Variants of an antibody Fv against a Dehalococcoidales AIG2-like protein

The binder covers a patch of strands, loops and one helix on the gamma-glutamylcyclotransferase AIG2-like domain-containing protein from Dehalococcoidales. Lysines and arginines are scattered across this surface, alongside a few acidic and hydrophobic side chains. Nothing here rests on binding measurements: every structure and every outcome is computed.

Target sequence: MLYFAYGQTLSRKQMKEICPDAAPKQSAALANYKLVFLGYSRKWHGALASIKPSRGDRAKGGLYEISESGLRKLDAHEEFPANSERIKVNVHDDDGNMLEAFTHTRRRSDDEGKPSAEYLAVIQQAYHEWGLI

Starting heavy-chain and light-chain variable domains: VH: QVQLVQSGAEVKKPGASVKVSCKAFGYNFIFSYIHWVRQAPGQGLEWVGWIDTRDGFTYYAQKFQGRVTMTRDTSISTAYMELSRLRSDDTAVYYCARRGGLYPGLDIWGQGTMVTVSS VL: DIQMTQSPSSVSASVGDRVTIACRASESISSELNWYQQRPGKAPQLLIYAADILQSGVPSRFSGSGSGTDFTLTINSLQPEDFATYYCQQDYSGPLTFGGGTKLEIK

Backbone model:
């Protein structure tokens, strides 16, 4: 099954620690969503990455091939169902193919906040690894 | 240095089309969005739309839907905006501007291209 | 579409003054507001993004504040090069929309 990563799990190093058998595939974009930062993480000392519906935006990310066991590890990492939601989304690759994938979002009731510099640097490096910047 | 360089001024008659170019320097062109923003003489800024330079996906303001086409040529790091069926109220300076991947805001602007539509 | 309203439309001030420019959104845009400066005959330049974060290279006399619907740009100790038109712009939801501008003139 496919998993759409856009935050911490987009980092191949971080994903290997969370879900060791996740296999990176290709970059993808989710139309009419945008990257936001919500809640507070004691580990990162700031807000965590999420996505929200946003007309006329695109959230950039990457696809991983994962197993059913891998999805459960990602559920635990994202604190599903207590603090996140798991959804199915339709993403497009660079060739325009539409692919269905799982992803996680923070609960919409979480307050908007700022990510820490360290957390944002992880995501920026992941964007470079996937050719998104 | 990062910059956007636009094509020169254009004078057109009503009903014609114009195609403005925007060439990028000093960064990887496919990692950004190029927005187009216009400014009529003595007026404020009006957003026209954007193109994702990576795959060519576009989003246009409703006012311009059906008259504007945004394209790019990644081999020469150049974005284009074509506006058809020109009217006198399309007279404006047309800017291209970059939005980077993670940060909001239009951080690099072209010098602008004056398009004059007169009978 | 989200409408952005700036006030005042123009302001006269002297070098060294503190100037405040207001921007109001027709609905909550969280902190997703940018500020631009446009000097006469020049392209706009990004000053502030995400309501209160200074763009690299922007002097510290500029600051932004606000969230929700009400935002301000403040210029402390106005300099000769600050006489320009200032625009707010939301990127909370498409289409992107700009305020009408505030022209800052020398007194």
């Amino acid at each position: 099954m496919l998993y759409f990563a856009y935050g911490q799990t987009l980092s191949r190093k971080q994903m290997k620690e969370i879900c060791p058998d996740a296999a990176p595939k290709q970059s993808a974009a989710l139309a009419n969503y945008k990257l936001v930062f919500l809640g507070y993480s004691r580990k990162w000392h700031g807000a965590l990455a999420s996505i929200k519906p946003s007309r006329g935006d695109r959230a950039k990310g990457g696809l991983y091939e994962i197993s059913e066991s891998g999805l459960r590890k990602l559920d635990a990492h994202e604190e599903f169902p207590a603090n996140s939601e798991r959804i199915k989304v339709n993403v497009h690759d660079d060739d325009g193919n539409m692919l269905e994938a799982f992803t996680h979002t923070r609960r919409r009731s979480d307050d908007e906040g700022k990510p820490s510099a360290e957390y944002l640097a992880v995501i920026q490096q992941a964007y470079h690894e996937w050719g998104l910047i | 240095q990062v910059q956007l360089v636009q094509s020169g001024a254009e004078v057109k008659k009503p009903g014609a089309s114009v195609k403005v170019s925007c060439k990028a320097f000093g960064y990887n062109f496919i990692f950004s969005y190029i927005h187009w923003v216009r400014q009529a003489p003595g007026q404020g800024l009006e957003w026209v739309g954007w193109i994702d330079t990576r795959d060519g996906f576009t989003y246009y303001a409703q006012k311009f839907q059906g008259r504007v086409t945004m394209t790019r040529d990644t081999s020469i790091s150049t974005a284009y905006m074509e506006l058809s069926r020109l009217r006198s109220d399309d007279t404006a300076v047309y800017y291209c501007a970059r939005r980077g991947g993670l940060y909001p805001g239009l951080d690099i602007w072209g010098q602008g291209t004056m398009v004059t539509v007169s009978s | 579409d989200i409408q952005m309203t700036q006030s005042p439309s123009s302001v006269s001030a002297s070098v060294g003054d503190r100037v405040t420019i207001a921007c109001r959104a027709s609905e909550s845009i969280s902190s997703e507001l940018n500020w631009y400066q446009q000097r006469p005959g020049k392209a706009p330049q990004l000053l502030i993004y995400a309501a209160d974060i200074l763009q690299s290279g922007v002097p510290s006399r500029f600051s932004g504040s606000g969230s929700g619907t009400d935002f301000t740009l403040t210029i402390n100790s106005l300099q000769p090069e600050d006489f320009a038109t200032y625009y707010c712009q939301q990127d909370y939801s498409g289409p992107l929309t700009f305020g009408g501008g505030t022209k800052l003139e020398i007194k």

Numbering is sequential along each chain and follows no antibody scheme. At the start, heavy-chain CDR-H2 meets target Gly56, Arg58 and Lys60, and CDR-H3 rests against the helix at target Gln124 and Tyr127. The light-chain loops face target Lys34, Lys52, Ser54, Arg55, Glu112 and Lys114.

Round 1. Under light-chain p.Ser31Asn and p.Ser93Thr, predicted affinity for the target goes up. In CDR-L3, Ser93 only grazes target Ser54 and Arg55, whereas threonine hydrogen-bonds to the Arg55 backbone. Position 31 in CDR-L1 stays at the fringe of target Glu112, and heavy-chain Tyr103 gains contact with target Leu120. The new hydrogen bond is a plausible cause, but the mutations are not tested separately. Both carry forward.

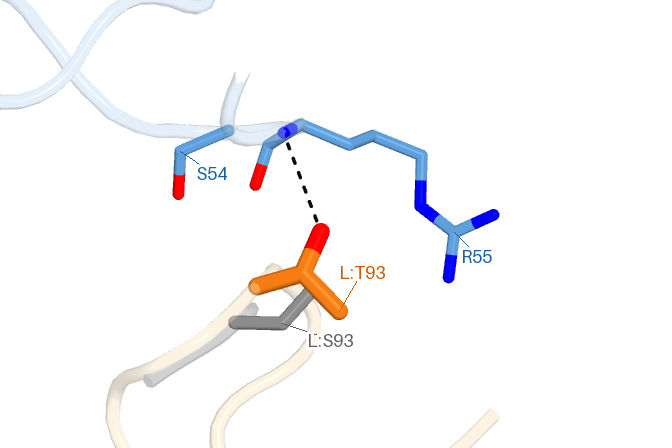
Light-chain p.Ser93Thr beside target Ser54 and Arg55, with the old side chain in gray, the new one in orange and target residues in blue. Each close-up shows one of several predicted models, with close polar atoms joined by dashes; a bond that most other predictions lack is treated as absent in the text.

Round 2. Swapped into the best design so far, light-chain p.Thr93Asn boosts predicted binding. Asparagine keeps the hydrogen bond to the backbone of target Arg55 and also settles against that residue, suggesting that the longer amide fits this loop more closely. Asn93 is kept.

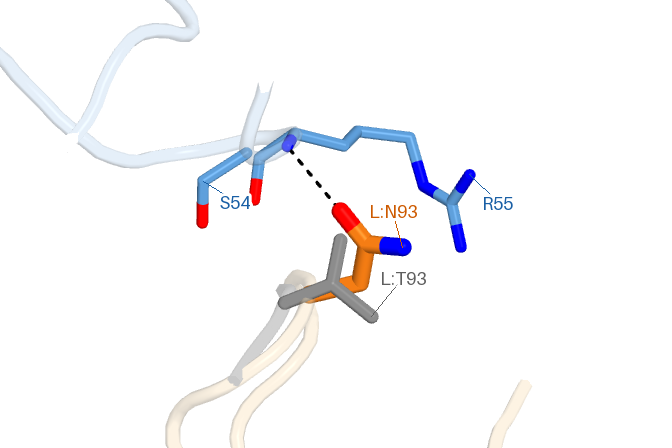
Light-chain p.Thr93Asn with target Ser54 and Arg55.

Round 3. With light-chain p.Gly94Glu introduced, predicted affinity falls steeply. Gly94 in CDR-L3 uses its backbone to hydrogen-bond with target Arg55, including a direct bond between the two main chains. The variant cannot be placed reliably on the target, so its contacts are unknown. Glutamate may crowd this close approach or bring unwelcome charge near target Asp57. Glycine stays.

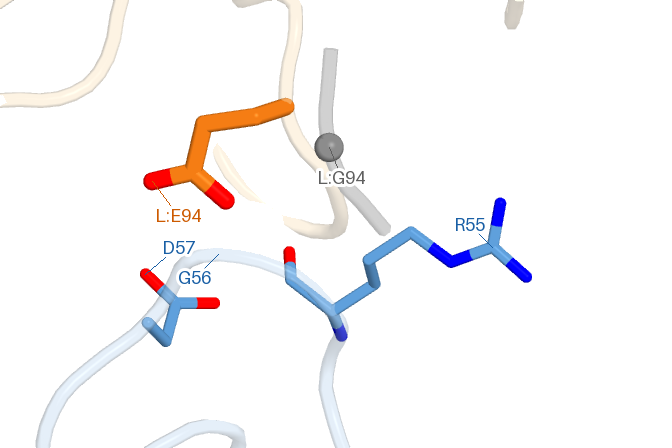
Light-chain p.Gly94Glu with target Arg55, Gly56 and Asp57.

Round 4. Due to heavy-chain p.Tyr59Leu and light-chain p.Ser30His, the modelled interaction is undermined. Leucine in CDR-H2 still touches target Gly56, but without a flat ring. In CDR-L1, histidine trades the serine's hydrogen bond to target Glu112 for contact with target Arg108. Other contacts shift too, with heavy-chain Phe31 leaving target Gly131 and Leu132. Either mutation could be responsible, and neither is kept.

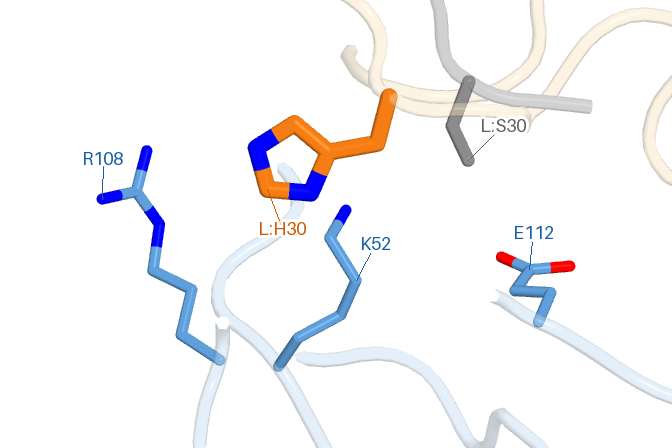
Light-chain p.Ser30His with target Lys52, Arg108 and Glu112.

Round 5. With heavy-chain p.Tyr103Leu, the binder is predicted to outperform the best design so far. The CDR-H3 tyrosine lies against target Leu120 and hydrogen-bonds to target Gln124, while leucine finds no lasting contact. Elsewhere, heavy-chain Trp50 now touches target Asp57, and light-chain Glu32 touches target Glu112. The local contacts do not explain the gain, though a smaller side chain may let the other loops seat better. Leu103 carries forward.

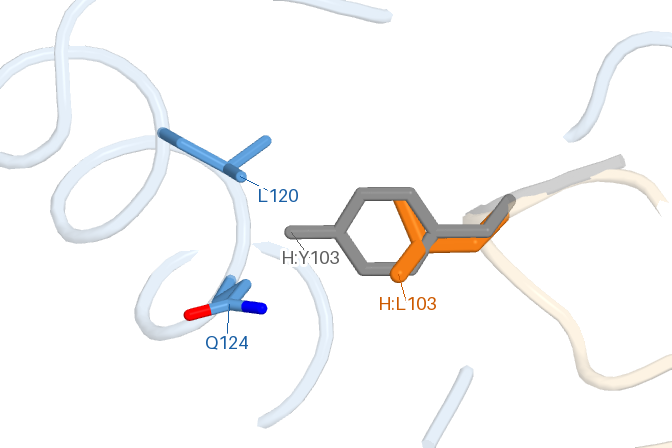
Heavy-chain p.Tyr103Leu with target Leu120 and Gln124.

Round 6. The model says heavy-chain p.Tyr59Gln weakens the interface. Both side chains touch target Gly56, so the difference may lie in the quality of that contact. Glycine leaves its backbone exposed, and a rigid aromatic ring probably covers it better than a flexible amide does. Tyr59 stays.

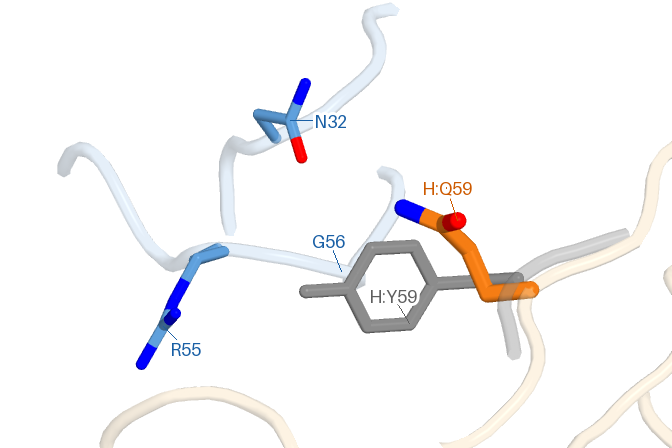
Heavy-chain p.Tyr59Gln with target Asn32, Arg55 and Gly56.

Round 7. Under heavy-chain p.Arg99Thr and light-chain p.Asp52Glu, predicted affinity goes down sharply. Arg99 in CDR-H3 forms a salt bridge with target Asp57, and Asp52 in CDR-L2 forms one with target Lys114. Neither replacement holds a steady contact, even though glutamate keeps the negative charge, and light-chain Ile53 also slips off Lys114. The broken pairs likely outweigh a salt bridge gained between light-chain Asp1 and target Arg55. Both mutations are dropped.

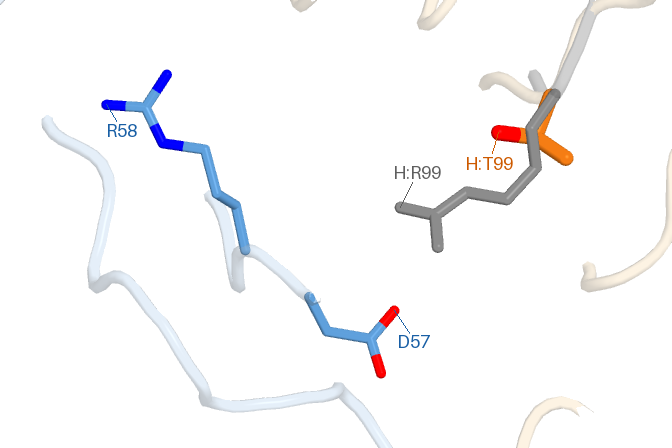
Heavy-chain p.Arg99Thr with target Asp57 and Arg58.

Round 8. Swapped into the best design so far, heavy-chain p.Arg54Phe and p.Tyr59Asn severely impair predicted binding. Arg54 in CDR-H2 forms a salt bridge with target Asp94 and hydrogen-bonds to target Ser27 and the backbone of target Gly131. A phenylalanine side chain can make none of these bonds, and the ring over target Gly56 is removed at the same time. No dependable bound arrangement emerges, so the damage cannot be apportioned. Neither mutation is kept.

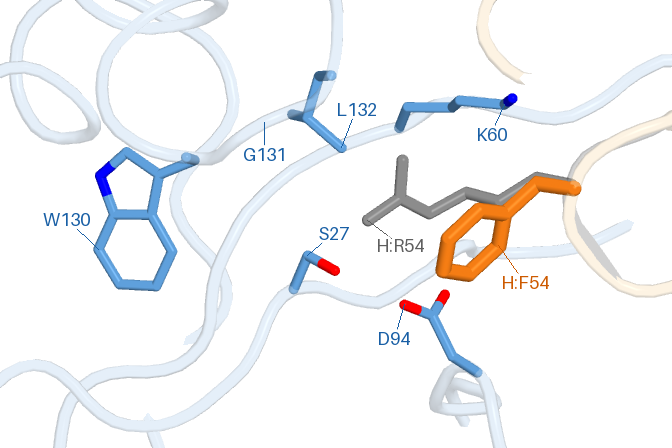
Heavy-chain p.Arg54Phe, laid onto the earlier design's pose, with target residues including Ser27, Asp94 and Gly131.

Round 9. With light-chain p.Asn93Thr introduced, computed affinity falls. Threonine retains the hydrogen bond to the backbone of target Arg55 but loses the packing against it, and a new contact between heavy-chain Leu102 and target Ile123 apparently does not compensate. This agrees with round 2, and Asn93 stays in place.

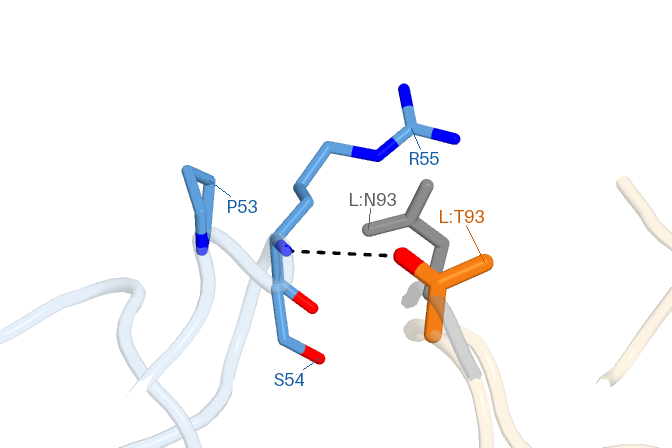
Light-chain p.Asn93Thr with target Pro53, Ser54 and Arg55.

Round 10. Due to light-chain p.Asp52Ser and p.Asp91Ser, the predicted interaction is badly undermined. Position 52 loses its salt bridge to target Lys114. Position 91 in CDR-L3 loses its salt bridge to target Lys34, although its backbone hydrogen bond to that lysine survives. Heavy-chain packing also rearranges, but the simplest reading is that removing acidic partners from two lysines is costly. Both aspartates remain.

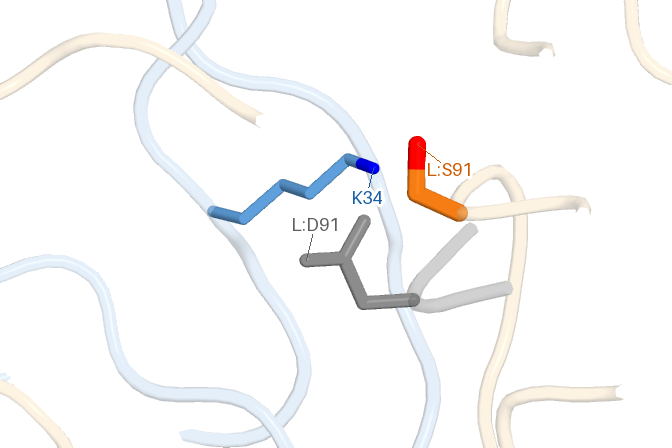
Light-chain p.Asp91Ser with target Lys34.

Round 11. Carrying heavy-chain p.Tyr59Asn and light-chain p.Glu32Asn, the binder is expected to underperform the best design so far. Glu32 in CDR-L1 bridges target Lys34 and Lys52 while sitting near the like charge of target Glu112. Asparagine replaces that repulsion with a hydrogen bond but gives up both salt bridges. Heavy-chain Asn59 gains a hydrogen bond to the backbone of target Gly56 as heavy-chain Trp50 loses its own. The new bonds seem a poor exchange, and the pair is set aside.

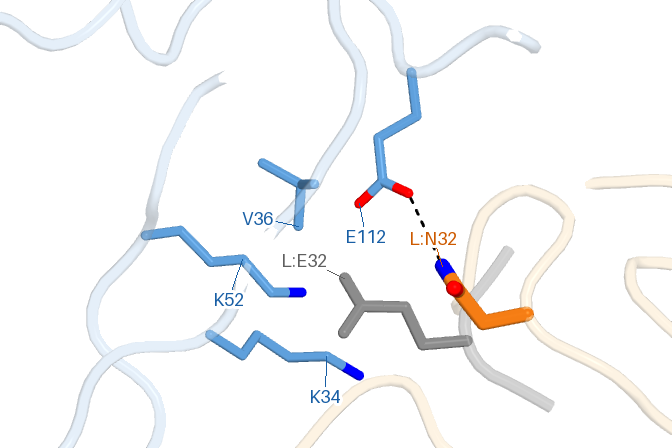
Light-chain p.Glu32Asn with target Lys34, Val36, Lys52 and Glu112.

Round 12. The model says heavy-chain p.Tyr33Ser with light-chain p.Asn93Asp strengthens the interface. Aspartate has nearly the shape of asparagine, keeps its hydrogen bond and packing at target Arg55, and adds a salt bridge there. In CDR-H1, serine gives up the tyrosine's contacts with target Arg58 and Lys60. Meanwhile the backbone of light-chain Tyr92 gains a hydrogen bond to target Lys52, and heavy-chain Leu102 reaches target Ile123. The new charge pair is an attractive explanation, but neither mutation is tested alone. Both carry forward.

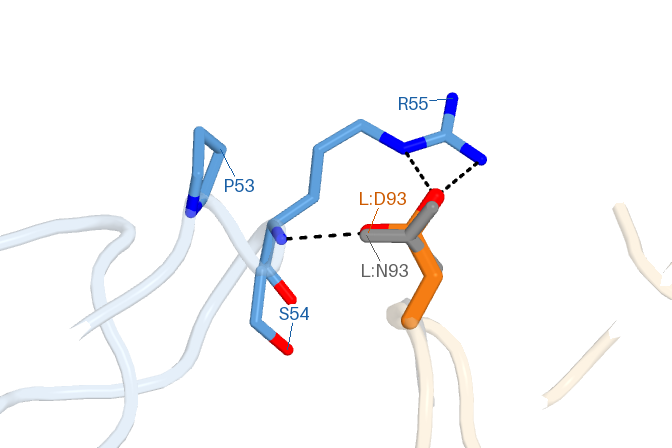
Light-chain p.Asn93Asp with target Pro53, Ser54 and Arg55.

Round 13. Under light-chain p.Asn31Gln, predicted affinity holds roughly steady. Asn31 by now rests against target Glu112, and the longer glutamine only brushes it, which suggests that this contact contributes little. Asn31 is retained.

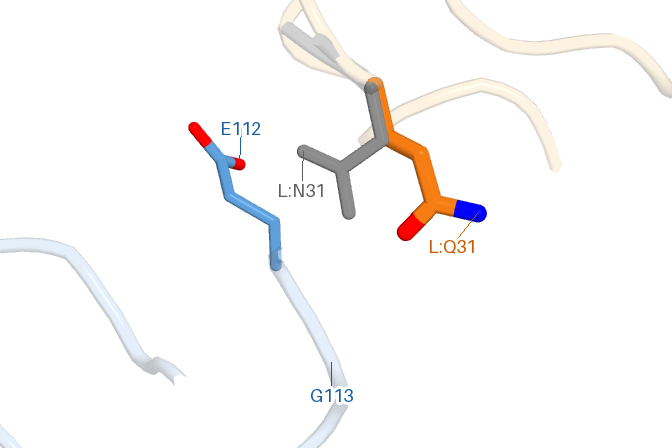
Light-chain p.Asn31Gln with target Glu112 and Gly113.

Round 14. Swapped into the best design so far, light-chain p.Asp93Trp and p.Gly94Asn impair predicted binding. Tryptophan lies against target Ser54 and Arg55 but lacks the aspartate's salt bridge and hydrogen bond. Asn94 hydrogen-bonds to target Arg55, Gly56 and Asp57, yet the bond between the two main chains disappears, as does the salt bridge from heavy-chain Arg99 to target Asp57. Added bulk and polar contacts apparently fail to repay these losses. Neither mutation is kept.

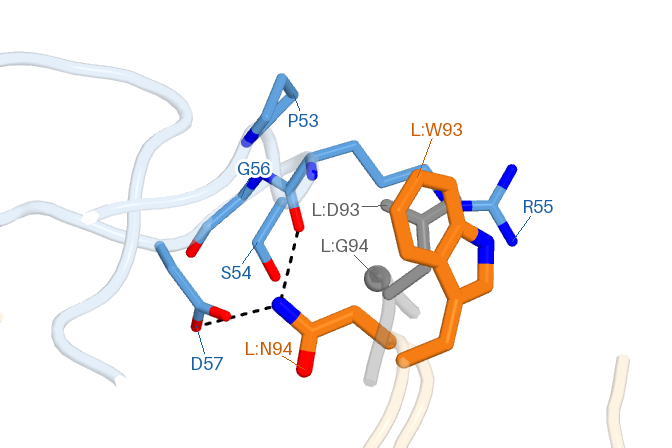
Light-chain p.Asp93Trp and p.Gly94Asn with target Pro53 through Asp57.

Round 15. With heavy-chain p.Phe57Trp and light-chain p.Ile53Asp, the binder is predicted to perform much like the best design so far. Tryptophan in CDR-H2 keeps the phenylalanine's contact with target Arg58 and extends to target Ala31 and Gly56. Aspartate in CDR-L2 stays against target Lys114 and adds a salt bridge. The extra contacts bring no clear benefit, perhaps partly because that lysine already pairs with light-chain Asp52. The mutations are not carried forward.

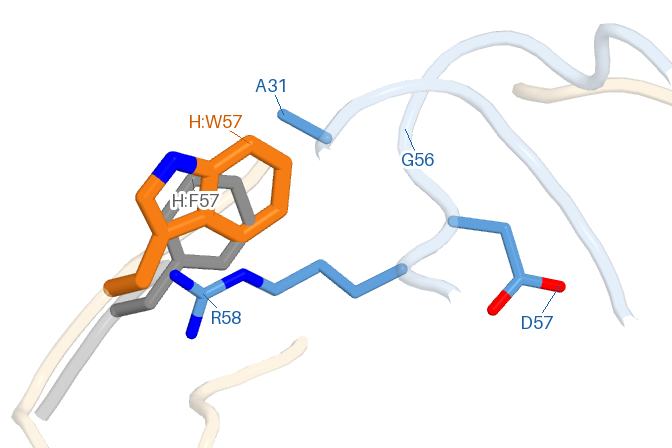
Heavy-chain p.Phe57Trp with target Ala31, Gly56, Asp57 and Arg58.

The best design overall is the one from round 12, which differs from the start by heavy-chain p.Tyr33Ser and p.Tyr103Leu and light-chain p.Ser31Asn and p.Ser93Asp. It is predicted to be far better than the starting design, and its interface is modelled with confidence.

Final sequence: VH: QVQLVQSGAEVKKPGASVKVSCKAFGYNFIFSSIHWVRQAPGQGLEWVGWIDTRDGFTYYAQKFQGRVTMTRDTSISTAYMELSRLRSDDTAVYYCARRGGLLPGLDIWGQGTMVTVSS VL: DIQMTQSPSSVSASVGDRVTIACRASESISNELNWYQQRPGKAPQLLIYAADILQSGVPSRFSGSGSGTDFTLTINSLQPEDFATYYCQQDYDGPLTFGGGTKLEIK

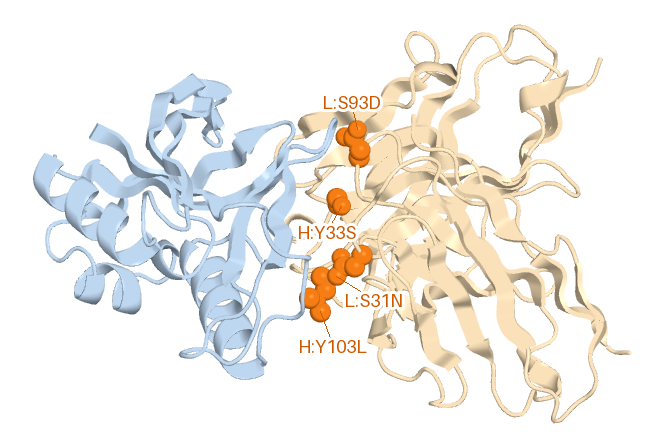
The whole final complex, with the target in pale blue, the binder in pale orange and the side chains that differ from the start as orange spheres.

The predictions favor a binder that meets this target's basic residues with well-placed acids. On the light-chain side, Glu32 pairs with target Lys34 and Lys52, Asp91 with target Lys34, and Asp52 with target Lys114. At light-chain position 93, asparagine ranks above threonine, and the best design has an aspartate that engages both the backbone and the charge of target Arg55. Glycine is favored at light-chain position 94, where the main chains meet.

On the heavy-chain side, the favored designs keep Arg54 and Arg99 opposite target Asp94 and Asp57, and the aromatic Tyr59 over target Gly56. Leucine is preferred to tyrosine at heavy-chain position 103, despite touching the target less. Heavy-chain Asp52 and Asp55 pair with target Arg58, and heavy-chain Phe31, Trp50 and Leu102 supply packing, although no round varies these residues. The predictions argue against removing or lengthening the paired charged side chains, replacing the ring at heavy-chain position 59, or adding a side chain at light-chain position 94. Much of the evidence on charge comes from double mutations, so it supports the network of salt bridges more firmly than any single member.